# Reshaping a minibinder against 7,8-dihydroneopterin aldolase

Target, a bacterial 7,8-dihydroneopterin aldolase: MGVIRLKNMQFYGFHGVSESEKHLGGRFEVDVEMHLSLKGACESDDLNDTINYEAIYKTVDSCIRKDKFYLIEALANSIAKDILNGHPVDSLLVRVRKPHAPVKGVLDTIEVEIERNKADYV

Starting minibinder, 63 residues: GNYPPDTIFYLPGPGENRGELTAARIKQMTPQQRQDLIEYLERYLRREDDPDARELLAYARSQ

Structure prediction before any mutation:
């Protein structure tokens, strides 16, 4: 088994509960860690035997665009669902960050992390 | 500026499901919100050629 990671993918979207977030948008950062067998790809050196990471990136971008969510938890779930439904991935972990969320306090970012497999979406 | 307030700019992205911002909404952004938009567009345009994103970036920078 192996892991493919797409780290800190950058997006602009309209997710959130505040009027400012819904109308003006904000920046979102996404990590995806995908668990799958890499044995075939490691032996063949063939692009067709592994995940197309550009296709994963486009899937995430499409999720950011196609719906508006109040919660980044729901956004993370939508991303996980679309990846698992459209790609040969056994399980994955999704992190969504909202680096400039309107939260009182001194902190770098807010992050939600979820872990999913195909059975979560039957 | 030189755009009517209901002018629509398109965020870059795949397909027909693109995000939109009006000129009026860009003018309402805080400096941080505007800088976040600019940084996102600059990162995108270093990798992809997108005339709509270029127009949005130029407008955001002018505000």
């Amino acid at each position: 088994m192996g892991v493919i990671r797409l780290k800190n993918m950058q997006f602009y979207g309209f997710h959130g509960v505040s009027e400012s977030e819904k109308h003006l948008g904000g920046r979102f950062e996404v990590d995806v860690e995908m668990h799958l067998s890499l044995k075939g790809a490691c032996e063949s050196d063939d692009l067709n035997d592994t995940i197309n990471y550009e296709a994963i990136y486009k899937t995430v971008d499409s999720c950011i665009r196609k719906d508006k969510f109040y919660l980044i938890e729901a956004l993370a779930n939508s991303i996980a669902k679309d990846i698992l439904n459209g790609h040969p991935v056994d399980s994955l972990l999704v992190r969504v960050r909202k680096p400039h969320a309107p939260v009182k306090g001194v902190l770098d970012t807010i992050e939600v992390e979820i872990e999913r497999n195909k059975a979560d979406y039957v | 500026g030189n755009y009517p307030p209901d002018t629509i700019f398109y965020l870059p992205g795949p397909g027909e499901n693109r995000g939109e911002l009006t000129a009026a909404r860009i003018k309402q952004m805080t400096p941080q919100q505007r800088q976040d938009l600019i940084e996102y567009l600059e990162r995108y345009l270093r990798r992809e050629d997108d005339p709509d994103a270029r127009e949005l970036l130029a407008y955001a920078r002018s505000q």

The target site offers aromatic and aliphatic surface at F11, Y12, F14 and L24, alongside polar residues including S20, R27, R65, K68 and H100. Every structure and binding outcome here is computed rather than measured.

Labels such as Y12 always denote target residues, while numbered positions belong to the binder. The parent is the best design so far.

## Step 1: L to F at position 11, E to Q at position 20, Y to W at position 40

The loop leucine contacts Y12 and F14, the strand glutamate grazes F14, and the helix 2 tyrosine meets Q10, F11 and Y12. What do the substitutions do?

Prediction: They are predicted to stabilize the complex, giving a new parent. Phenylalanine adds R65, glutamine has no steady contact, and tryptophan keeps F11 and Y12 while hydrogen-bonding to the Q10 backbone. More aromatic surface may help, though no substitution is isolated.

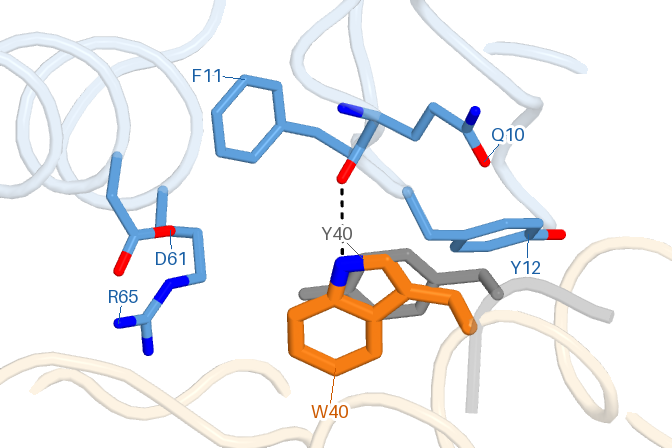
Y (gray) to W (orange) at position 40, with target Q10, F11, Y12, D61 and R65 in blue. Dashes in these pictures mark polar contacts in a single prediction; the description keeps to bonds found in a majority of the models.

## Step 2: F to L at position 11, R to L at position 43

Phenylalanine touches Y12, F14 and R65, and the helix 2 arginine hydrogen-bonds to Q10. How do two leucines compare?

Prediction: They are predicted to be tolerated, with little change, and the parent stays. The R65 contact and Q10 bond disappear, perhaps offset by added packing at positions 21 and 40.

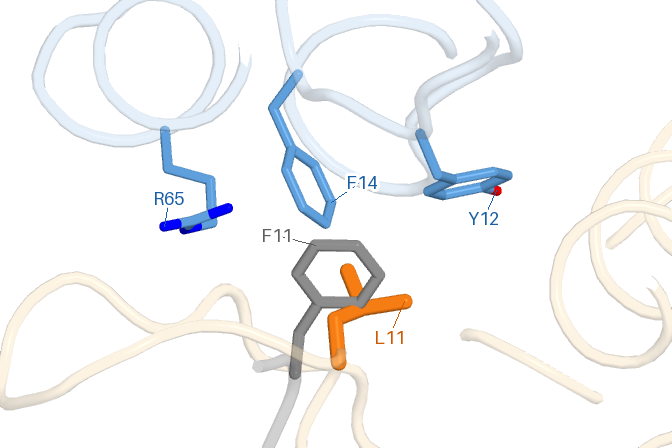
F to L at position 11, beside Y12, F14 and R65.

## Step 3: P to Q at position 12, L to F at position 37

The loop proline's backbone hydrogen-bonds to R65, and the helix 2 leucine rests against Y12. What follows?

Prediction: The pair is predicted to be very damaging and is dropped. The binder cannot be placed reliably. Lost loop rigidity or crowding near Y12 could be responsible.

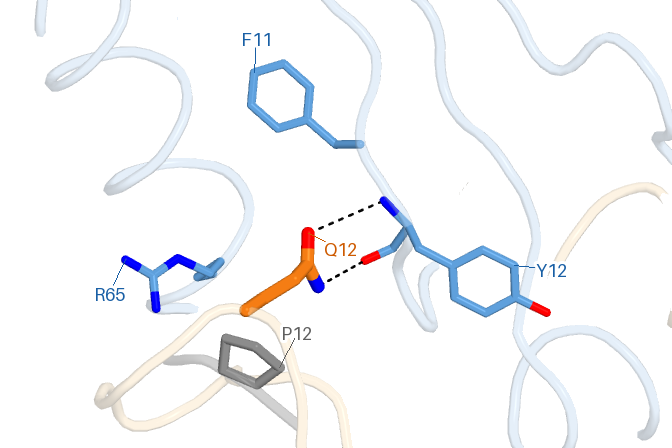
P to Q at position 12, with F11, Y12 and R65.

## Step 4: L to T at position 37, E to D at position 39

Leucine contacts Y12, and glutamate forms a salt bridge with R27. How do shorter side chains fare?

Prediction: Much weaker binding is expected, and the parent stays. No dependable arrangement emerges. Both replacements favor helices less, which might unsettle helix 2.

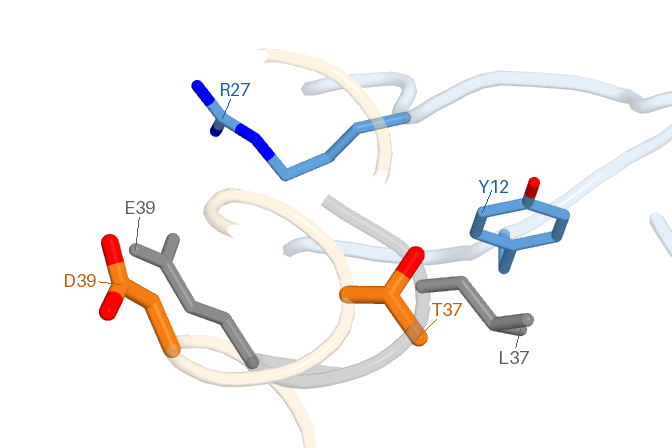
L to T at position 37 and E to D at position 39, with Y12 and R27.

## Step 5: G to N at position 13, Q to M at position 32

The loop glycine brushes R65, and the helix 2 glutamine hydrogen-bonds to H100. Does binding change?

Prediction: The pair is predicted to destabilize the complex greatly and is discarded. Its geometry is uncertain, but methionine cannot reproduce the amide's hydrogen bonding, and the loop may need glycine's flexibility.

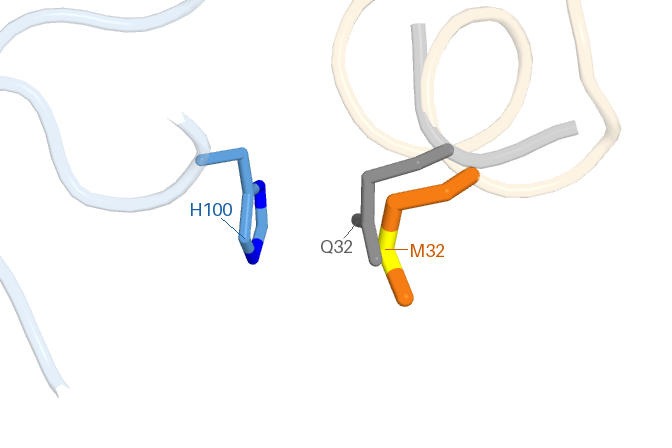
Q to M at position 32, beside H100.

## Step 6: G to Q at position 19, Q to R at position 20

Neither the loop glycine nor the strand glutamine touches the target steadily. What do longer side chains do?

Prediction: The variant is predicted to bind more tightly and becomes the parent. The new glutamine lies against F14 and hydrogen-bonds to K68, while arginine finds no steady partner. These contacts may outweigh the Q10 bonds lost at positions 40 and 43.

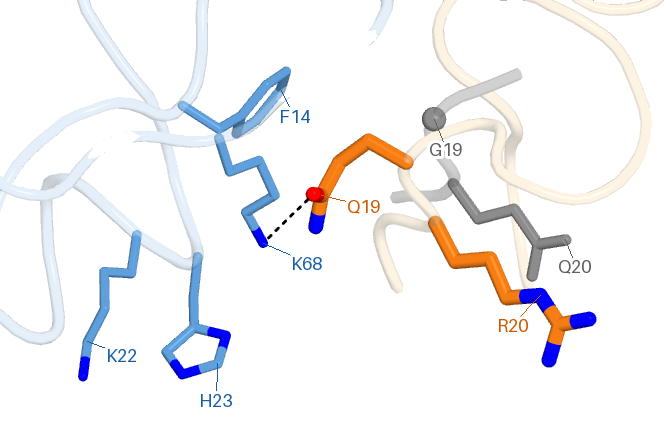
G to Q at position 19 and Q to R at position 20, with F14, K22, H23 and K68.

## Step 7: P to L at position 14, L to V at position 37

The loop proline touches R65 and K66, and leucine touches Y12. What comes of these nonpolar exchanges?

Prediction: They are predicted to be highly damaging and are not kept. No reliable contacts are available to explain this. The loop may loosen, or valine may suit the helix poorly.

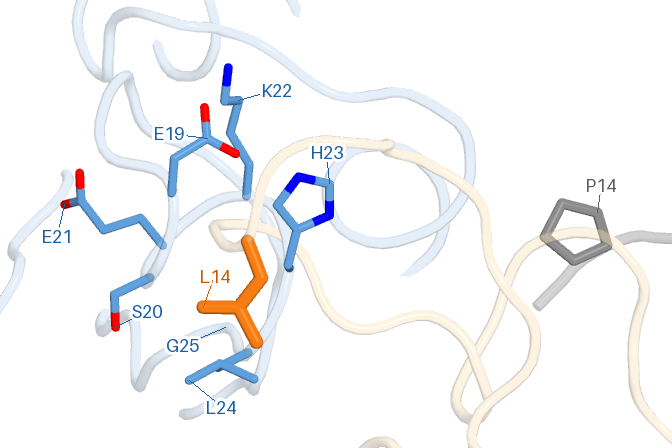
P to L at position 14, overlaid on the parent's pose, with E19 through G25.

## Step 8: F to L at position 11, R to S at position 25, R to Y at position 43

Phenylalanine meets Y12, F14 and R65. Position 25, in helix 1, contacts H23 and L24, and position 43 skims Q10. What is the net effect?

Prediction: A weaker binder is expected, so the parent stays. Tyrosine lies against Q10, but leucine loses R65, serine hardly reaches L24, and position 19 loses its K68 bond. The losses plausibly dominate.

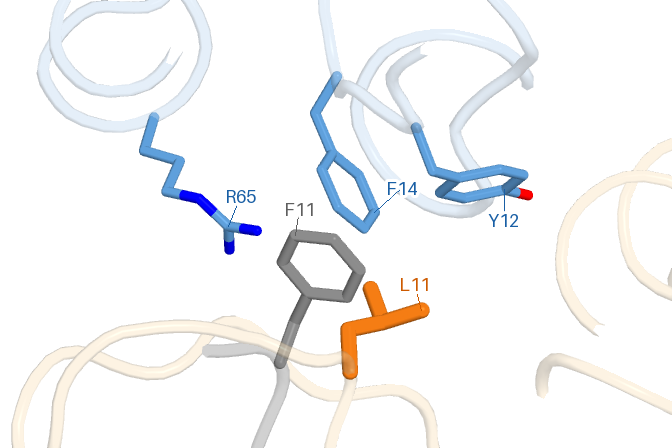
F to L at position 11, with Y12, F14 and R65.

## Step 9: R to Q at position 25, R to H at position 43

The first arginine contacts H23 and L24, and the second just reaches Q10. What does replacing both do?

Prediction: This is predicted to be advantageous and gives a new parent. Glutamine keeps only L24, and histidine has no steady partner, so contacts do not explain the gain. Less positive charge near a basic site might.

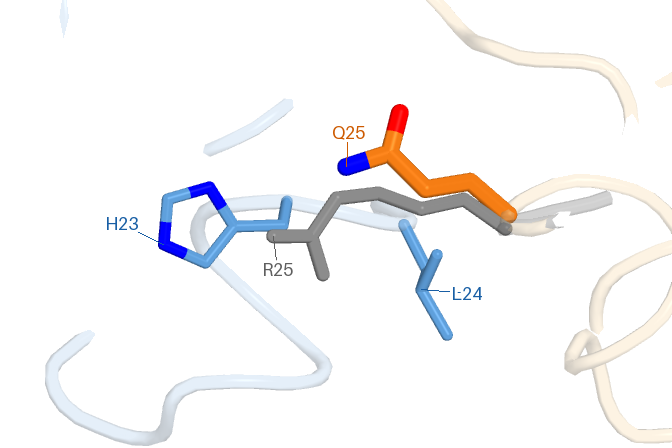
R to Q at position 25, beside H23 and L24.

## Step 10: D to Y at position 36, W to F at position 40

In helix 2, aspartate touches Y12 and R27 and hydrogen-bonds to H100, while tryptophan contacts F11, Y12 and R65. How do the new rings compare?

Prediction: The variant is predicted to bind more weakly and is dropped. Tyrosine keeps the same neighbors without the H100 bond, and phenylalanine misses R65. Either loss could matter.

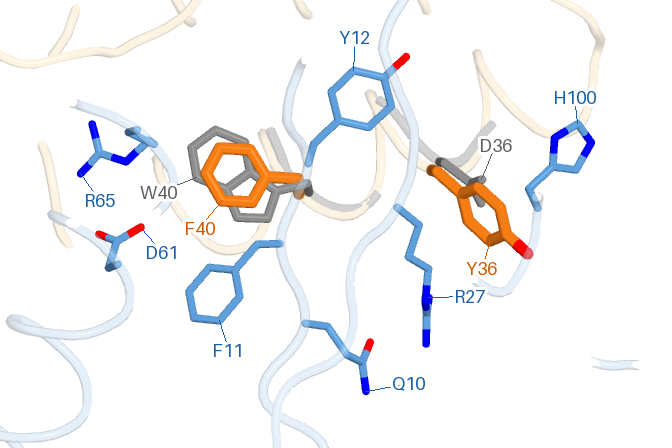
D to Y at position 36 and W to F at position 40, with F11, Y12, R27, R65 and H100.

## Step 11: P to E at position 14, Q to H at position 33, Y to D at position 44

Proline contacts K66. In helix 2, glutamine hydrogen-bonds to S20 and the G25 backbone, and tyrosine grazes R65. Which way does binding move?

Prediction: A far weaker binder is expected, and the parent stays. Neither acid finds a steady partner, and histidine trades S20 for Y12. Bonds to K68 and H100 vanish elsewhere, suggesting a wider disturbance despite some new contacts.

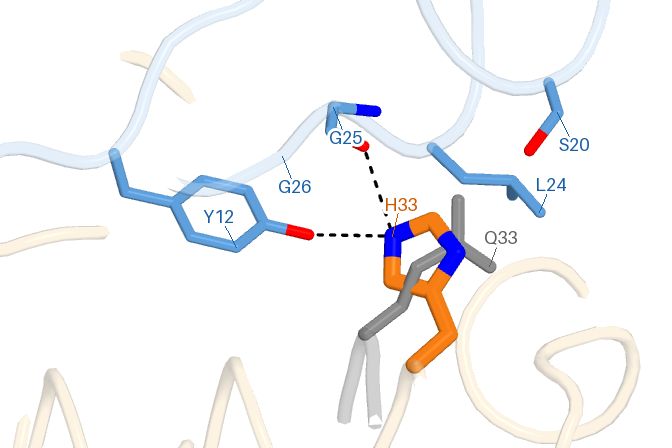
Q to H at position 33, with Y12, S20, L24 and G25.

## Step 12: Q to R at position 19, L to K at position 37

Glutamine engages F14 and K68, and leucine meets Y12. How do positive charges fare here?

Prediction: They are predicted to destabilize the complex severely and are discarded. The binder's placement is unresolved. Arginine may repel K68, and burying lysine against Y12 could be costly.

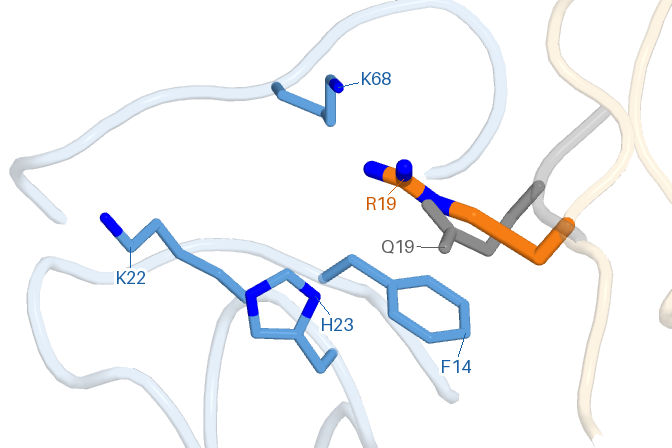
Q to R at position 19, with F14, K22, H23 and K68.

## Step 13: L to A at position 21, Q to S at position 25, D to T at position 36

The strand leucine contacts F14, glutamine contacts L24, and aspartate engages Y12, R27 and H100. What results?

Prediction: The variant is predicted to bind far more weakly and is dropped. No trustworthy complex emerges. Reduced packing and loss of the carboxylate are both possible causes.

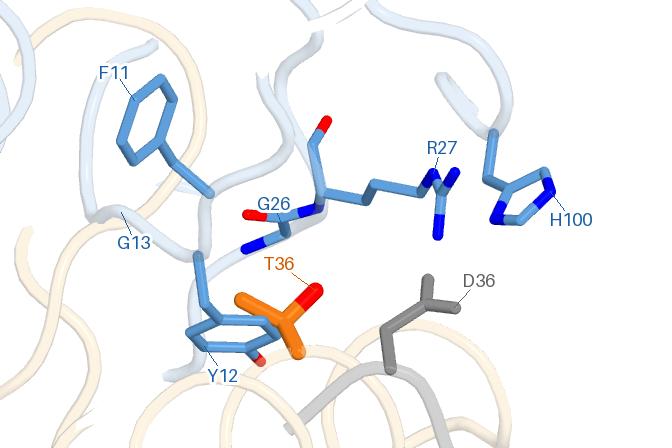
D to T at position 36, overlaid on the parent's pose, with Y12, R27 and H100.

## Step 14: P to Q at position 14, L to H at position 21

Proline rests against K66 and leucine against F14. What do polar replacements do?

Prediction: They are predicted to be very damaging, and the parent stays. The binding mode is unclear. F14 may prefer a nonpolar neighbor, or proline may brace the loop.

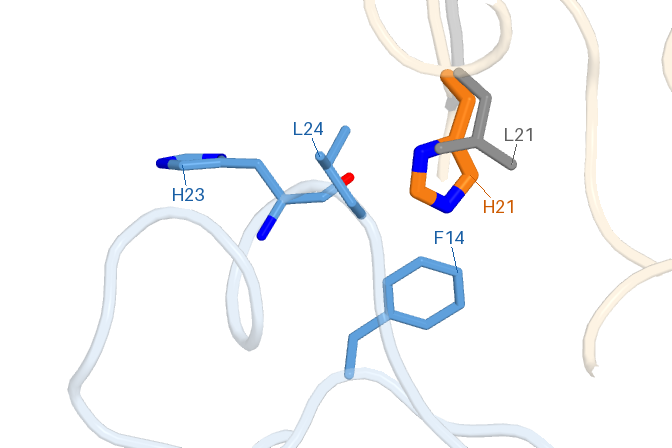
L to H at position 21, overlaid on the parent's pose, with F14, H23 and L24.

## Step 15: F to Y at position 11, Q to P at position 19

Phenylalanine touches Y12, F14 and R65, while glutamine touches F14 and hydrogen-bonds to K68. How does the complex respond?

Prediction: Much weaker binding is expected, so neither is kept. Tyrosine retains the packing and adds a hydrogen bond to the Y12 backbone, while proline keeps F14 but loses K68. That loss, or loop strain, may outweigh the addition.

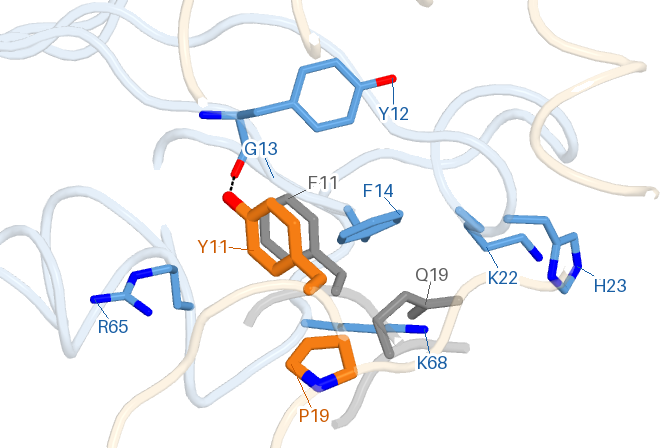
F to Y at position 11 and Q to P at position 19, with Y12, F14, R65 and K68.

## Step 16: Q to H at position 25, Q to A at position 32

The first glutamine contacts L24, and the second touches and hydrogen-bonds to H100. What happens?

Prediction: The pair is predicted to destabilize the complex greatly and is discarded. Histidine adds H23 and position 36 gains an R27 salt bridge, but positions 32 and 36 lose their H100 bonds, a likely cause.

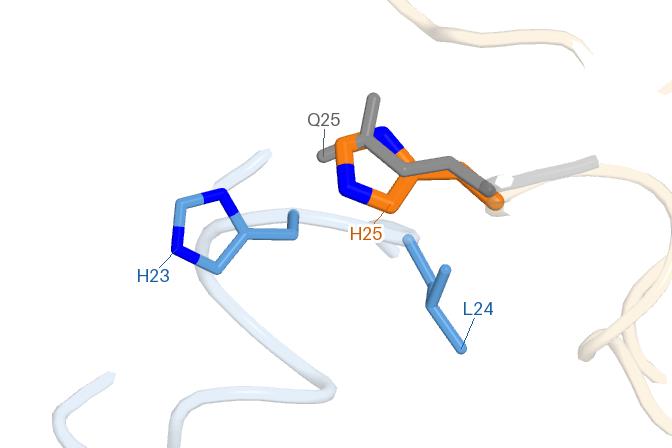
Q to H at position 25, beside H23 and L24.

## The final design

The step 9 design is the best overall and is predicted to bind far more tightly than the start. It carries F, Q, R, Q, W and H at positions 11, 19, 20, 25, 40 and 43, respectively.

Final sequence: GNYPPDTIFYFPGPGENRQRLTAAQIKQMTPQQRQDLIEWLEHYLRREDDPDARELLAYARSQ

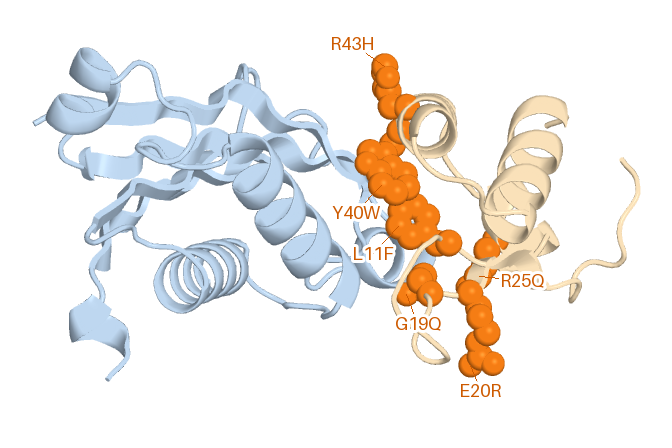
The final complex, with the target pale blue, the binder pale orange and side chains changed from the start as orange spheres.

## What this target wants

The predictions favor nonpolar cover over Y12 and F14: phenylalanine at position 11, tryptophan at position 40 and leucines at positions 21 and 37. Glutamine at position 25 and methionine at position 29 cover L24.

Around this core, they favor hydrogen bonds: glutamine at position 19 to K68, glutamine at position 33 to S20 and G25, and both glutamine at position 32 and aspartate at position 36 to H100. Bonds to Q10 appear dispensable.

They disfavor variants that give up the H100 or K68 bonds, replace the leucines at positions 21 or 37, or alter the loop at positions 12 to 14. Because substitutions always come in groups, these individual preferences remain inferences.